# Nanobody design against an FAD binding domain-containing protein from Eubacteriales

Target sequence: MLTIKNYARPETVEEALSLLRAKKSNVALGGMLWLKLQSKTVDTAVDLSGLGLDAIEETDGGWRIGAMVSLRQLETHEGLAAFTGGAMAESVKHIVGVQLRNLATIGGSVFGRFGFSDPLTLLLALDAKVELAEAGRMSLEEFAASSIRKDILTHIFIPGGKVEAVYLSQRNSATDFPVLTCAVVRREGKVACAVGARPARAARFDDEAGLLAKGVNEESAAAFAGDVARRAVFGSNTRGSAEYRREVCRALVSRAALKLEEK

Starting nanobody, numbered sequentially along the chain: EVQLVESGGGLVQPGGSLRLSCAASGGAFALSMMGWFRQAPGKEREFVAAILTLGGRTAYADSVKGRFTISADNSKNTAYLQMNSLKPEDTAVYYCAKVRDEYGYDWGQGTLVTVSS

Co-folded model of the target and the binder:
């Protein structure tokens, strides 16, 4: 039986961080539990909803997204829809039901760095950065690889400029976790890919060989998809074998690259 | 193992009220998103209401806003659905749910609500 001794809803990030770190068993809440529970006792549950971290702002450098922004806010935001060509909405639409996305937050989906995280895959391909209360600003790729636990994610930054983005996933059913997630983003002629649900956490695979540099067609898309599938590491679970996932990766990355030409 | 037990269903006239309860055991209630869903005969299960058990933030289906209220009592590990101004179209089996993660639900066995004159 899980026991919670105290609940707090601080109004500043400094207070929230202090509370979170006061005891080993303290946890952060932001729509859903941001950390997997390690014990059956929590001394203090620190609710992040009072911190004013629920805004989406366009800035000179791109987009500044508060960690307490709901998945439904991201799904329905017109500016991000235009900026990502609908990919932002695609990356969250399979997560719980529509009304439950009003309660789940982007910070909850990102901080856990779970293999199944749809938004993590897209944000990696968009070259997102994160702001943490203690650790400061870093790339999402660096954060995803880190073991940071007792900190508070406050903001996600997406670099602006002209982008072309595609998000795709393979699922055995609409209500299941993904078998594989895929995002492909082109910025100033350079293509980045992220692949997640492998079942491992999403990782980034840039077009380092320039396979798409002279144009995207069936041949170049297949070559790029083969390159990504060769570089990525896949595992097996009840949703799919490693071999199946590699073939799905080839198909999704190729299809996503071709969709760049559709805008 | 999480177990969810609904109670409080029954027969009620249009315009009446019922209060449903969902007692949770064997898992973490206090750090949960708890919800109510319903399924009328021949129809798909549909969302009704949800609550974050700490902090008390809620969401409702449009069809029940202003009539239904979800709440939670962490000292009793129980979620409640207060249903007011009931209509015949509210007739359904009501299921309690606990959201474990982005896609996982634990379900109760359901309690029947019949709204009939």
């Amino acid at each position: 039986m899980l026991t919670i001794k105290n609940y707090a809803r601080p109004e500043t990030v400094e207070e929230a961080l202090s509370l979170l770190r006061a005891k080993k068993s303290n946890v952060a809440l932001g729509g859903m539990l941001w950390l997997k529970l390690q014990s059956k006792t929590v001394d203090t549950a620190v609710d992040l909803s009072g911190l004013g971290l629920d805004a989406i702002e366009e800035t000179d450098g791109g987009w500044r997204i508060g960690a307490m922004v709901s998945l439904r806010q991201l799904e329905t935001h017109e500016g991000l829809a235009a900026f990502t060509g609908g990919a932002m909405a695609e990356s969250v639409k399979h997560i719980v039901g529509v009304q439950l996305r009003n309660l789940a937050t982007i910070g909850g989906s990102v901080f856990g760095r779970f293999g199944f995280s749809d938004p993590l895959t897209l944000l990696l391909a968009l070259d997102a950065k994160v702001e943490l209360a203690e650790a400061g600003r870093m790339s999402l790729e660096e954060f995803a690889a880190s073991s940071i636990r007792k900190d508070i994610l406050t903001h996600i930054f997406i670099p602006g400029g002209k982008v072309e983005a595609v998000y795709l996933s393979q699922r055995n059913s609409a209500t299941d976790f993904p078998v594989l997630t895929c995002a492909v983003v082109r910025r100033e002629g350079k293509v980045a890919c992220a692949v997640g649900a492998r079942p491992a956490r999403a990782a980034r695979f840039d077009d380092e060989a320039g396979l798409l540099a002279k144009g995207v067609n069936e041949e170049s898309a297949a070559a790029f998809a083969g390159d990504v599938a060769r570089r990525a590491v896949f595992g097996s679970n009840t949703r799919g074998s490693a071999e199946y996932r590699r073939e799905v990766c080839r198909a999704l990355v190729s299809r996503a690259a071709l969709k760049l030409e559709e805008k | 193992e999480v177990q969810l037990v609904e109670s409080g269903g029954g027969l009620v006239q249009p315009g009446g009220s019922l209060r449903l309860s969902c007692a949770a055991s064997g898992g973490a209630f206090a750090l949960s998103m708890m919800g109510w869903f319903r399924q009328a005969p021949g129809k798909e299960r549909e969302f009704v209401a949800a609550i974050l058990t700490l902090g008390g933030r809620t969401a409702y289906a449009d069809s029940v806003k202003g009539r239904f209220t979800i709440s939670a009592d962490n000292s009793k590990n129980t979620a409640y659905l207060q249903m007011n101004s009931l209509k015949p179209e509210d007739t359904a089996v009501y299921y309690c749910a606990k959201v474990r993660d982005e896609y996982g639900y634990d379900w109760g066995q359901g309690t029947l609500v019949t709204v009939s004159s």

All structures here were computed, and every effect on binding reflects a calculated interface score rather than a laboratory measurement.

## The CDR3 loop

The first trial made the edit D101W in the nanobody's CDR3, where Asp101 only grazed the target's Met32, Val96 and Phe177. The variant was far superior by the score and became the running best. Trp101 packed against target Lys36 and Phe114. Next door, binder Glu102 gained contact with target Phe177 but lost its packing on Ile95 and its backbone hydrogen bond to Val96. A large ring probably made better use of this mostly nonpolar surface than a short, charged side chain.

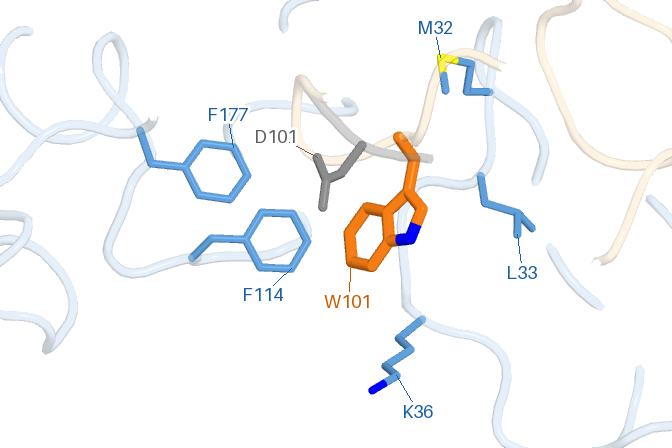
D101W is shown with target Met32, Lys36, Phe114 and Phe177, with the old side chain gray, the new one orange and target residues blue. Each close-up shows one of several predicted models, with close polar atoms joined by dashes; some don't hold up in repeat predictions, and the text doesn't count them.

Y105E replaced a binder tyrosine that rested on target Leu100. It was predicted to impair binding greatly. The model could not place this variant reliably, so its contacts offered no explanation, though a carboxylate is generally a poor partner for leucine.

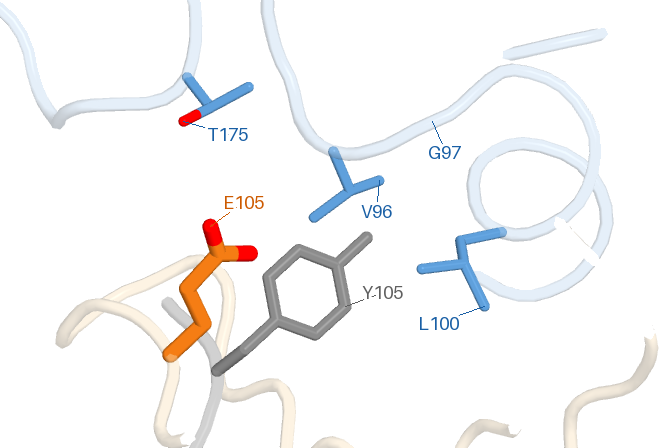
Y105E is shown beside target Val96, Gly97 and Leu100.

W101Q exchanged the tryptophan lying against target Lys36 and Phe114 for glutamine, and it came out behind in the prediction. Gln101 touched target Phe116 instead, while binder Tyr103 gained a hydrogen bond to target Asp118. That bond apparently did not make up for losing the broad aromatic surface.

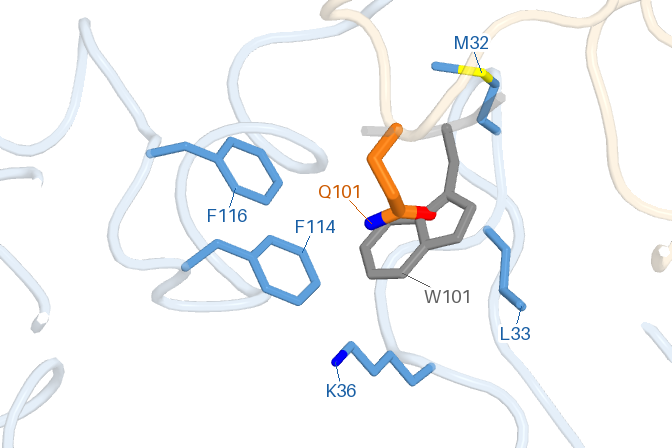
W101Q is shown with target Lys36, Phe114 and Phe116.

The next trial, E102M, altered a glutamate that packed against target Phe116 and Phe177. The score was essentially unchanged, and the edit was not kept. Met102 reached target Met32 and Ala104, and binder Tyr103 formed hydrogen bonds to target Asp118 and the Phe116 backbone. One set of contacts seemed to have been traded for another of similar value.

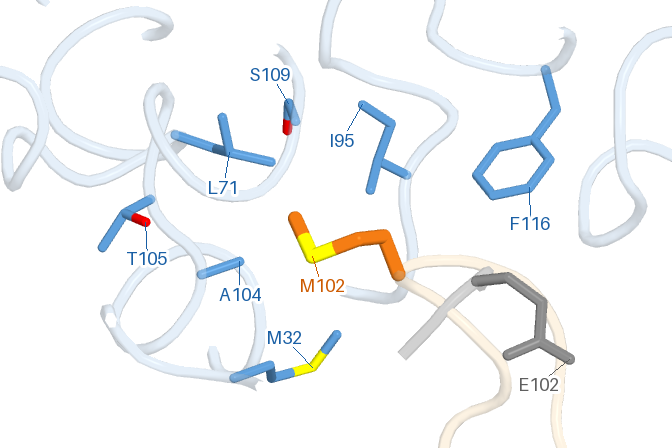
E102M is shown with target Met32, Ala104 and Phe116.

E102F put an aromatic ring in place of the same glutamate, still lying against target Phe116 and Phe177. It too came out about level with the running best and was set aside. Phe102 contacted target Met32 and Gly108, and binder Tyr103 gained hydrogen bonds to target Phe116 and Asp118. Together, the two trials suggested that the charge at 102 was dispensable, but that nonpolar bulk alone added little.

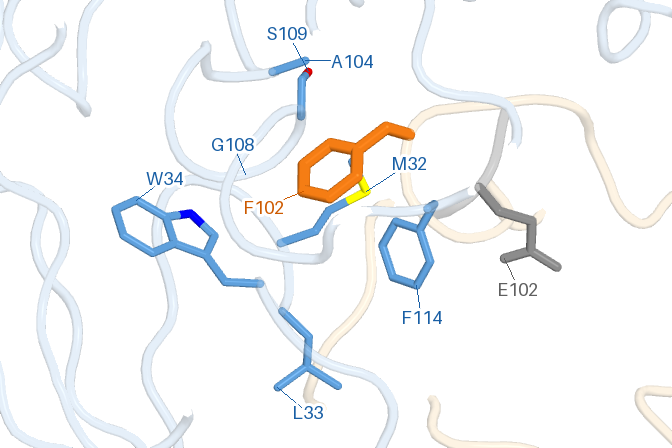
E102F is shown with target Met32, Gly108 and Ser109.

Y105R placed a positive charge where the binder's tyrosine covered target Leu100. The calculation disfavored it. Arg105 packed on target Val96 instead. With both charged replacements behind tyrosine, this position appeared to prefer a neutral ring against the leucine.

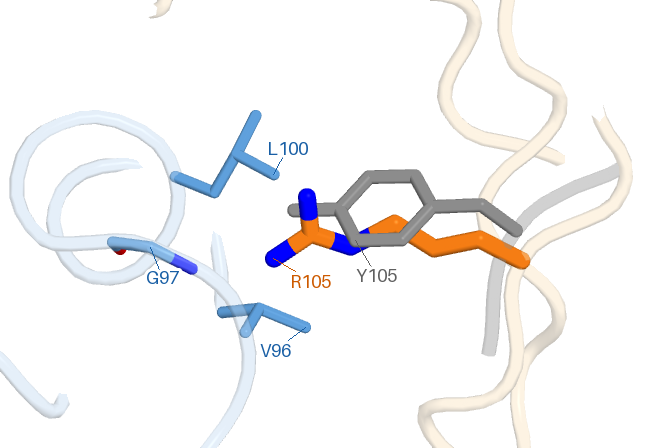
Y105R is shown beside target Val96, Gly97 and Leu100.

## CDR2 and CDR3 around target Met32 and Leu103

A59L enlarged a CDR2 alanine that touched target Leu103. The edit was predicted to improve binding and joined D101W in the running best. Leu59 kept the Leu103 contact and also reached target Asn102. The longer nonpolar side chain probably covered surface that alanine had left exposed.

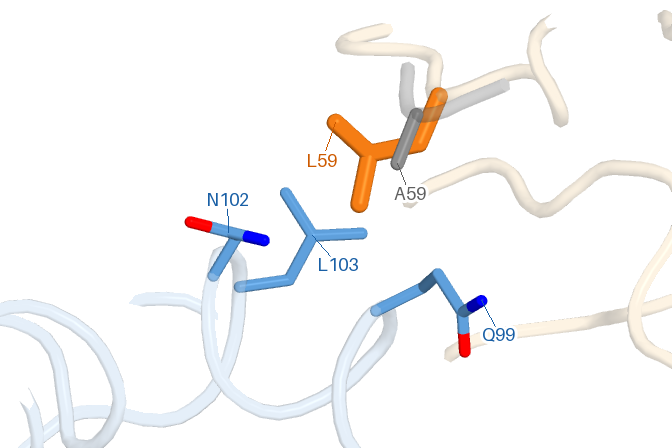
A59L is shown with target Gln99, Asn102 and Leu103.

W101S shrank the CDR3 tryptophan, which in the running best lay against target Leu35, Lys36 and Phe114. The variant fell far behind in the prediction. Ser101 only brushed target Met32, Val96 and Phe177, much as the original aspartate had. Binder Glu102 lost its packing on target Phe116 and Phe177, which binder Tyr103 took up. Since serine is uncharged, the earlier gain from tryptophan likely involved its large ring and not merely the removal of a charge.

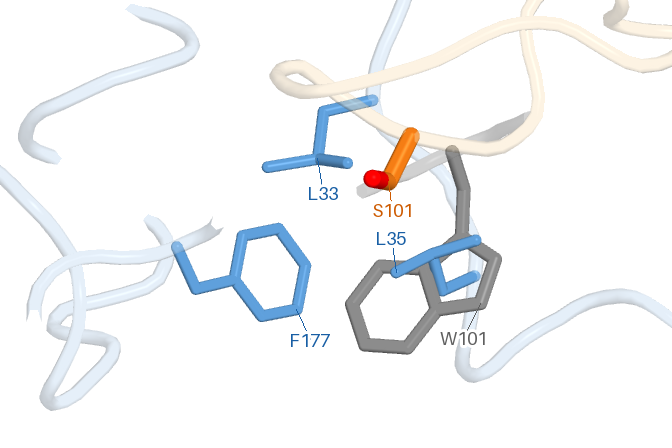
W101S is shown near target Leu33, Leu35 and Phe177, with the old binder overlaid on the new pose.

L52F changed a CDR2 leucine that sat against target Gly31 and Leu103. It was far inferior by the score. No dependable binding geometry emerged, so the cause remained uncertain. A rigid phenyl ring may not have fitted where leucine approached the glycine.

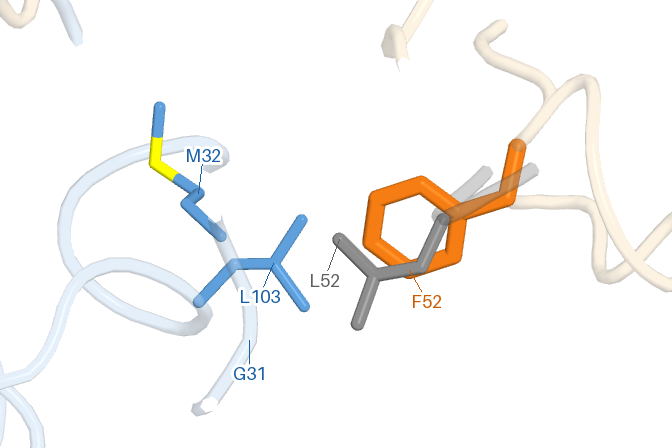
L52F is shown with target Gly31, Met32 and Leu103.

In CDR3, V99W replaced a valine in contact with target Met32. The calculation strongly disfavored it, and the variant had no trustworthy pose from which to read contacts. One possibility was that tryptophan crowded the interface or distorted the base of the loop.

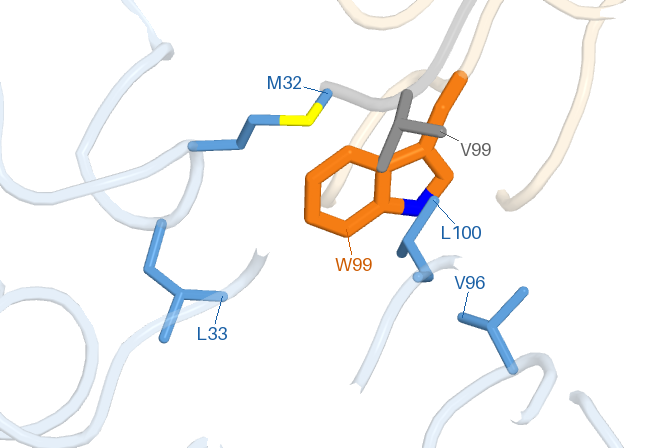
V99W is shown with target Met32, Leu33, Val96 and Leu100.

## CDR1 and the target's N-terminus

A30Y enlarged a CDR1 alanine that touched target Ile4. This variant came out behind in the prediction. Tyr30 still packed only on Ile4, while binder Leu54 lost its own contact with that residue and binder Tyr103 lost target Met32. The ring may have displaced useful packing without finding a new partner.

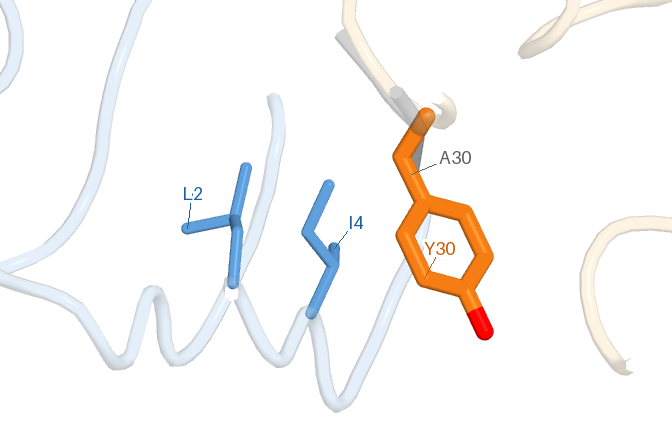
A30Y is shown beside target Leu2 and Ile4.

## The CDR3 tip and the CDR2 contact at target Gly31

Y103G removed a side chain that, in the running best, packed against target Met32, Ile95, Val96, Ala104 and Ser109 and hydrogen-bonded to the Thr105 backbone. The edit was predicted to impair binding severely. Gly103 made only glancing contact with target Phe177. Binder Phe47 also lost target Leu100, and binder Glu102 lost target Phe116. The tyrosine probably served as an anchor, with a ring for packing and a hydroxyl for hydrogen bonding, though added flexibility from glycine could also have contributed.

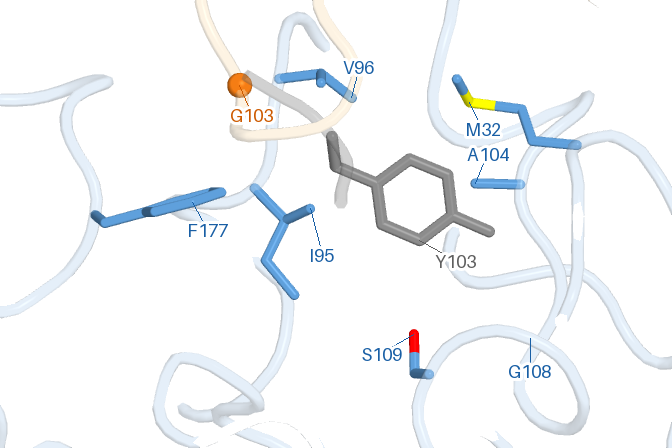
Y103G is shown with target Met32, Ile95, Val96, Ala104, Ser109 and Phe177.

E102P introduced proline at the glutamate that packed on target Phe116 and Phe177. The calculation favored it, and it was carried into the running best alongside D101W and A59L. Pro102 kept both aromatic contacts and restored the backbone hydrogen bond to target Val96, necessarily through its carbonyl, since proline has no amide hydrogen. Binder Trp101 now packed on target Met32, Ile95 and Val96, although binder Ala30, Leu31 and Val99 lost contacts with target Ile4, Leu37 and Met32, respectively. Because methionine and phenylalanine had made little difference, the benefit plausibly came from proline restricting the loop to a suitable shape.

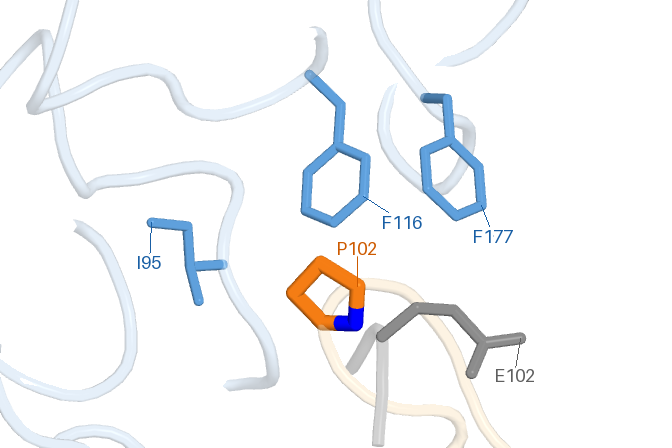
E102P is shown with target Ile95, Phe116 and Phe177, with the old binder overlaid on the new pose.

W101G stripped away the tryptophan in its new setting against target Met32, Ile95, Val96 and Ala104. The result was inferior by the score. Gly101 scarcely reached target Leu33 and Val96. CDR1 picked up contacts with target Ile4, Leu35 and Leu37, but binder Leu31, Met33 and Leu52 lost target Leu33, Met32 and Gly31, respectively. A large side chain at 101 thus seemed to matter in this arrangement too.

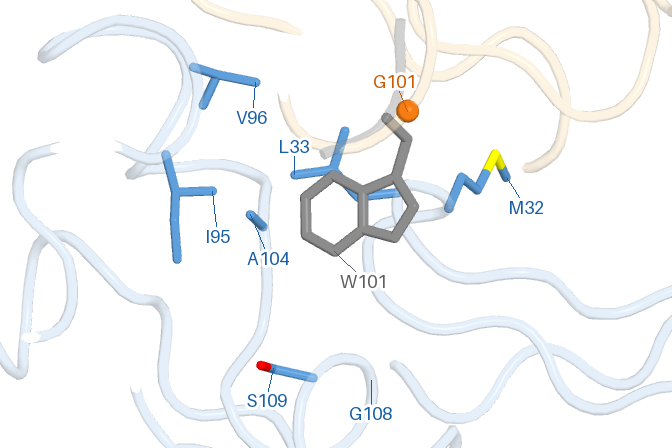
W101G is shown with target Met32, Leu33, Ile95, Val96 and Ala104.

L52R brought a charge to the CDR2 leucine that lay against target Gly31 and Leu103. It came out far behind in the prediction. Arg52 formed a salt bridge with target Asp47, which apparently could not compensate for the lost leucine packing. As with phenylalanine, the larger side chain may have suited this spot poorly.

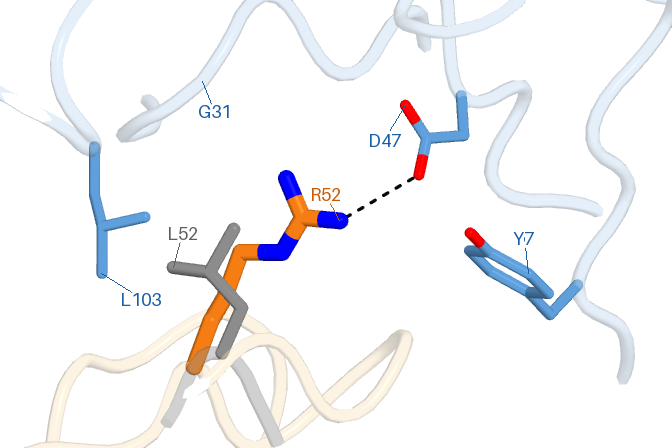
L52R is shown with target Tyr7, Gly31, Asp47 and Leu103.

## The overall best design

The best design carried A59L+D101W+E102P. It was far superior to the starting nanobody by the score, and its interface was predicted with confidence.

Its sequence: EVQLVESGGGLVQPGGSLRLSCAASGGAFALSMMGWFRQAPGKEREFVAAILTLGGRTLYADSVKGRFTISADNSKNTAYLQMNSLKPEDTAVYYCAKVRWPYGYDWGQGTLVTVSS

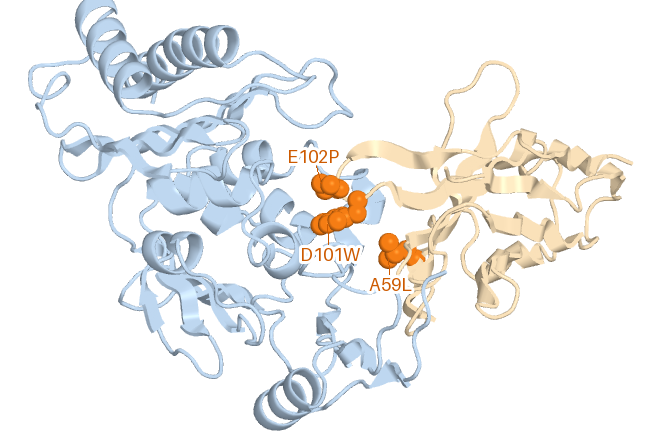
The whole final complex is shown with the target pale blue, the binder pale orange and the side chains that differ from the start as orange spheres.

## What the target wants from a binder

The predictions favored a largely nonpolar interface with an aromatic CDR3 at its heart. Binder position 101 did best with tryptophan, which finally lay against target Met32, Ile95, Val96 and Ala104. Position 102 did best with proline, which packed on target Phe116 and Phe177 and hydrogen-bonded to the Val96 backbone. Binder Tyr103 sat among target His94, Ile95, Phe116, Asp176, Phe177 and Pro178, with hydrogen bonds to Asp118 and the Phe116 backbone. The partners of these residues shifted between models, so the side-chain preferences were better supported than any single contact.

Around this core, the calculation favored tyrosine at binder position 105, against target Leu100 and the Gly97 backbone, and leucines at 52 and 59, both against target Leu103. Binder Leu31 and Leu54 covered target Ile4 and Leu29, but neither was varied.

The predictions argued against small or polar residues at binder position 101, glycine at 103, and charge at 105 or 52, even where a salt bridge formed. They also disfavored larger aromatic side chains at 30, 52 and 99. Added bulk paid off only at 59 and 101, where it reached new target surface.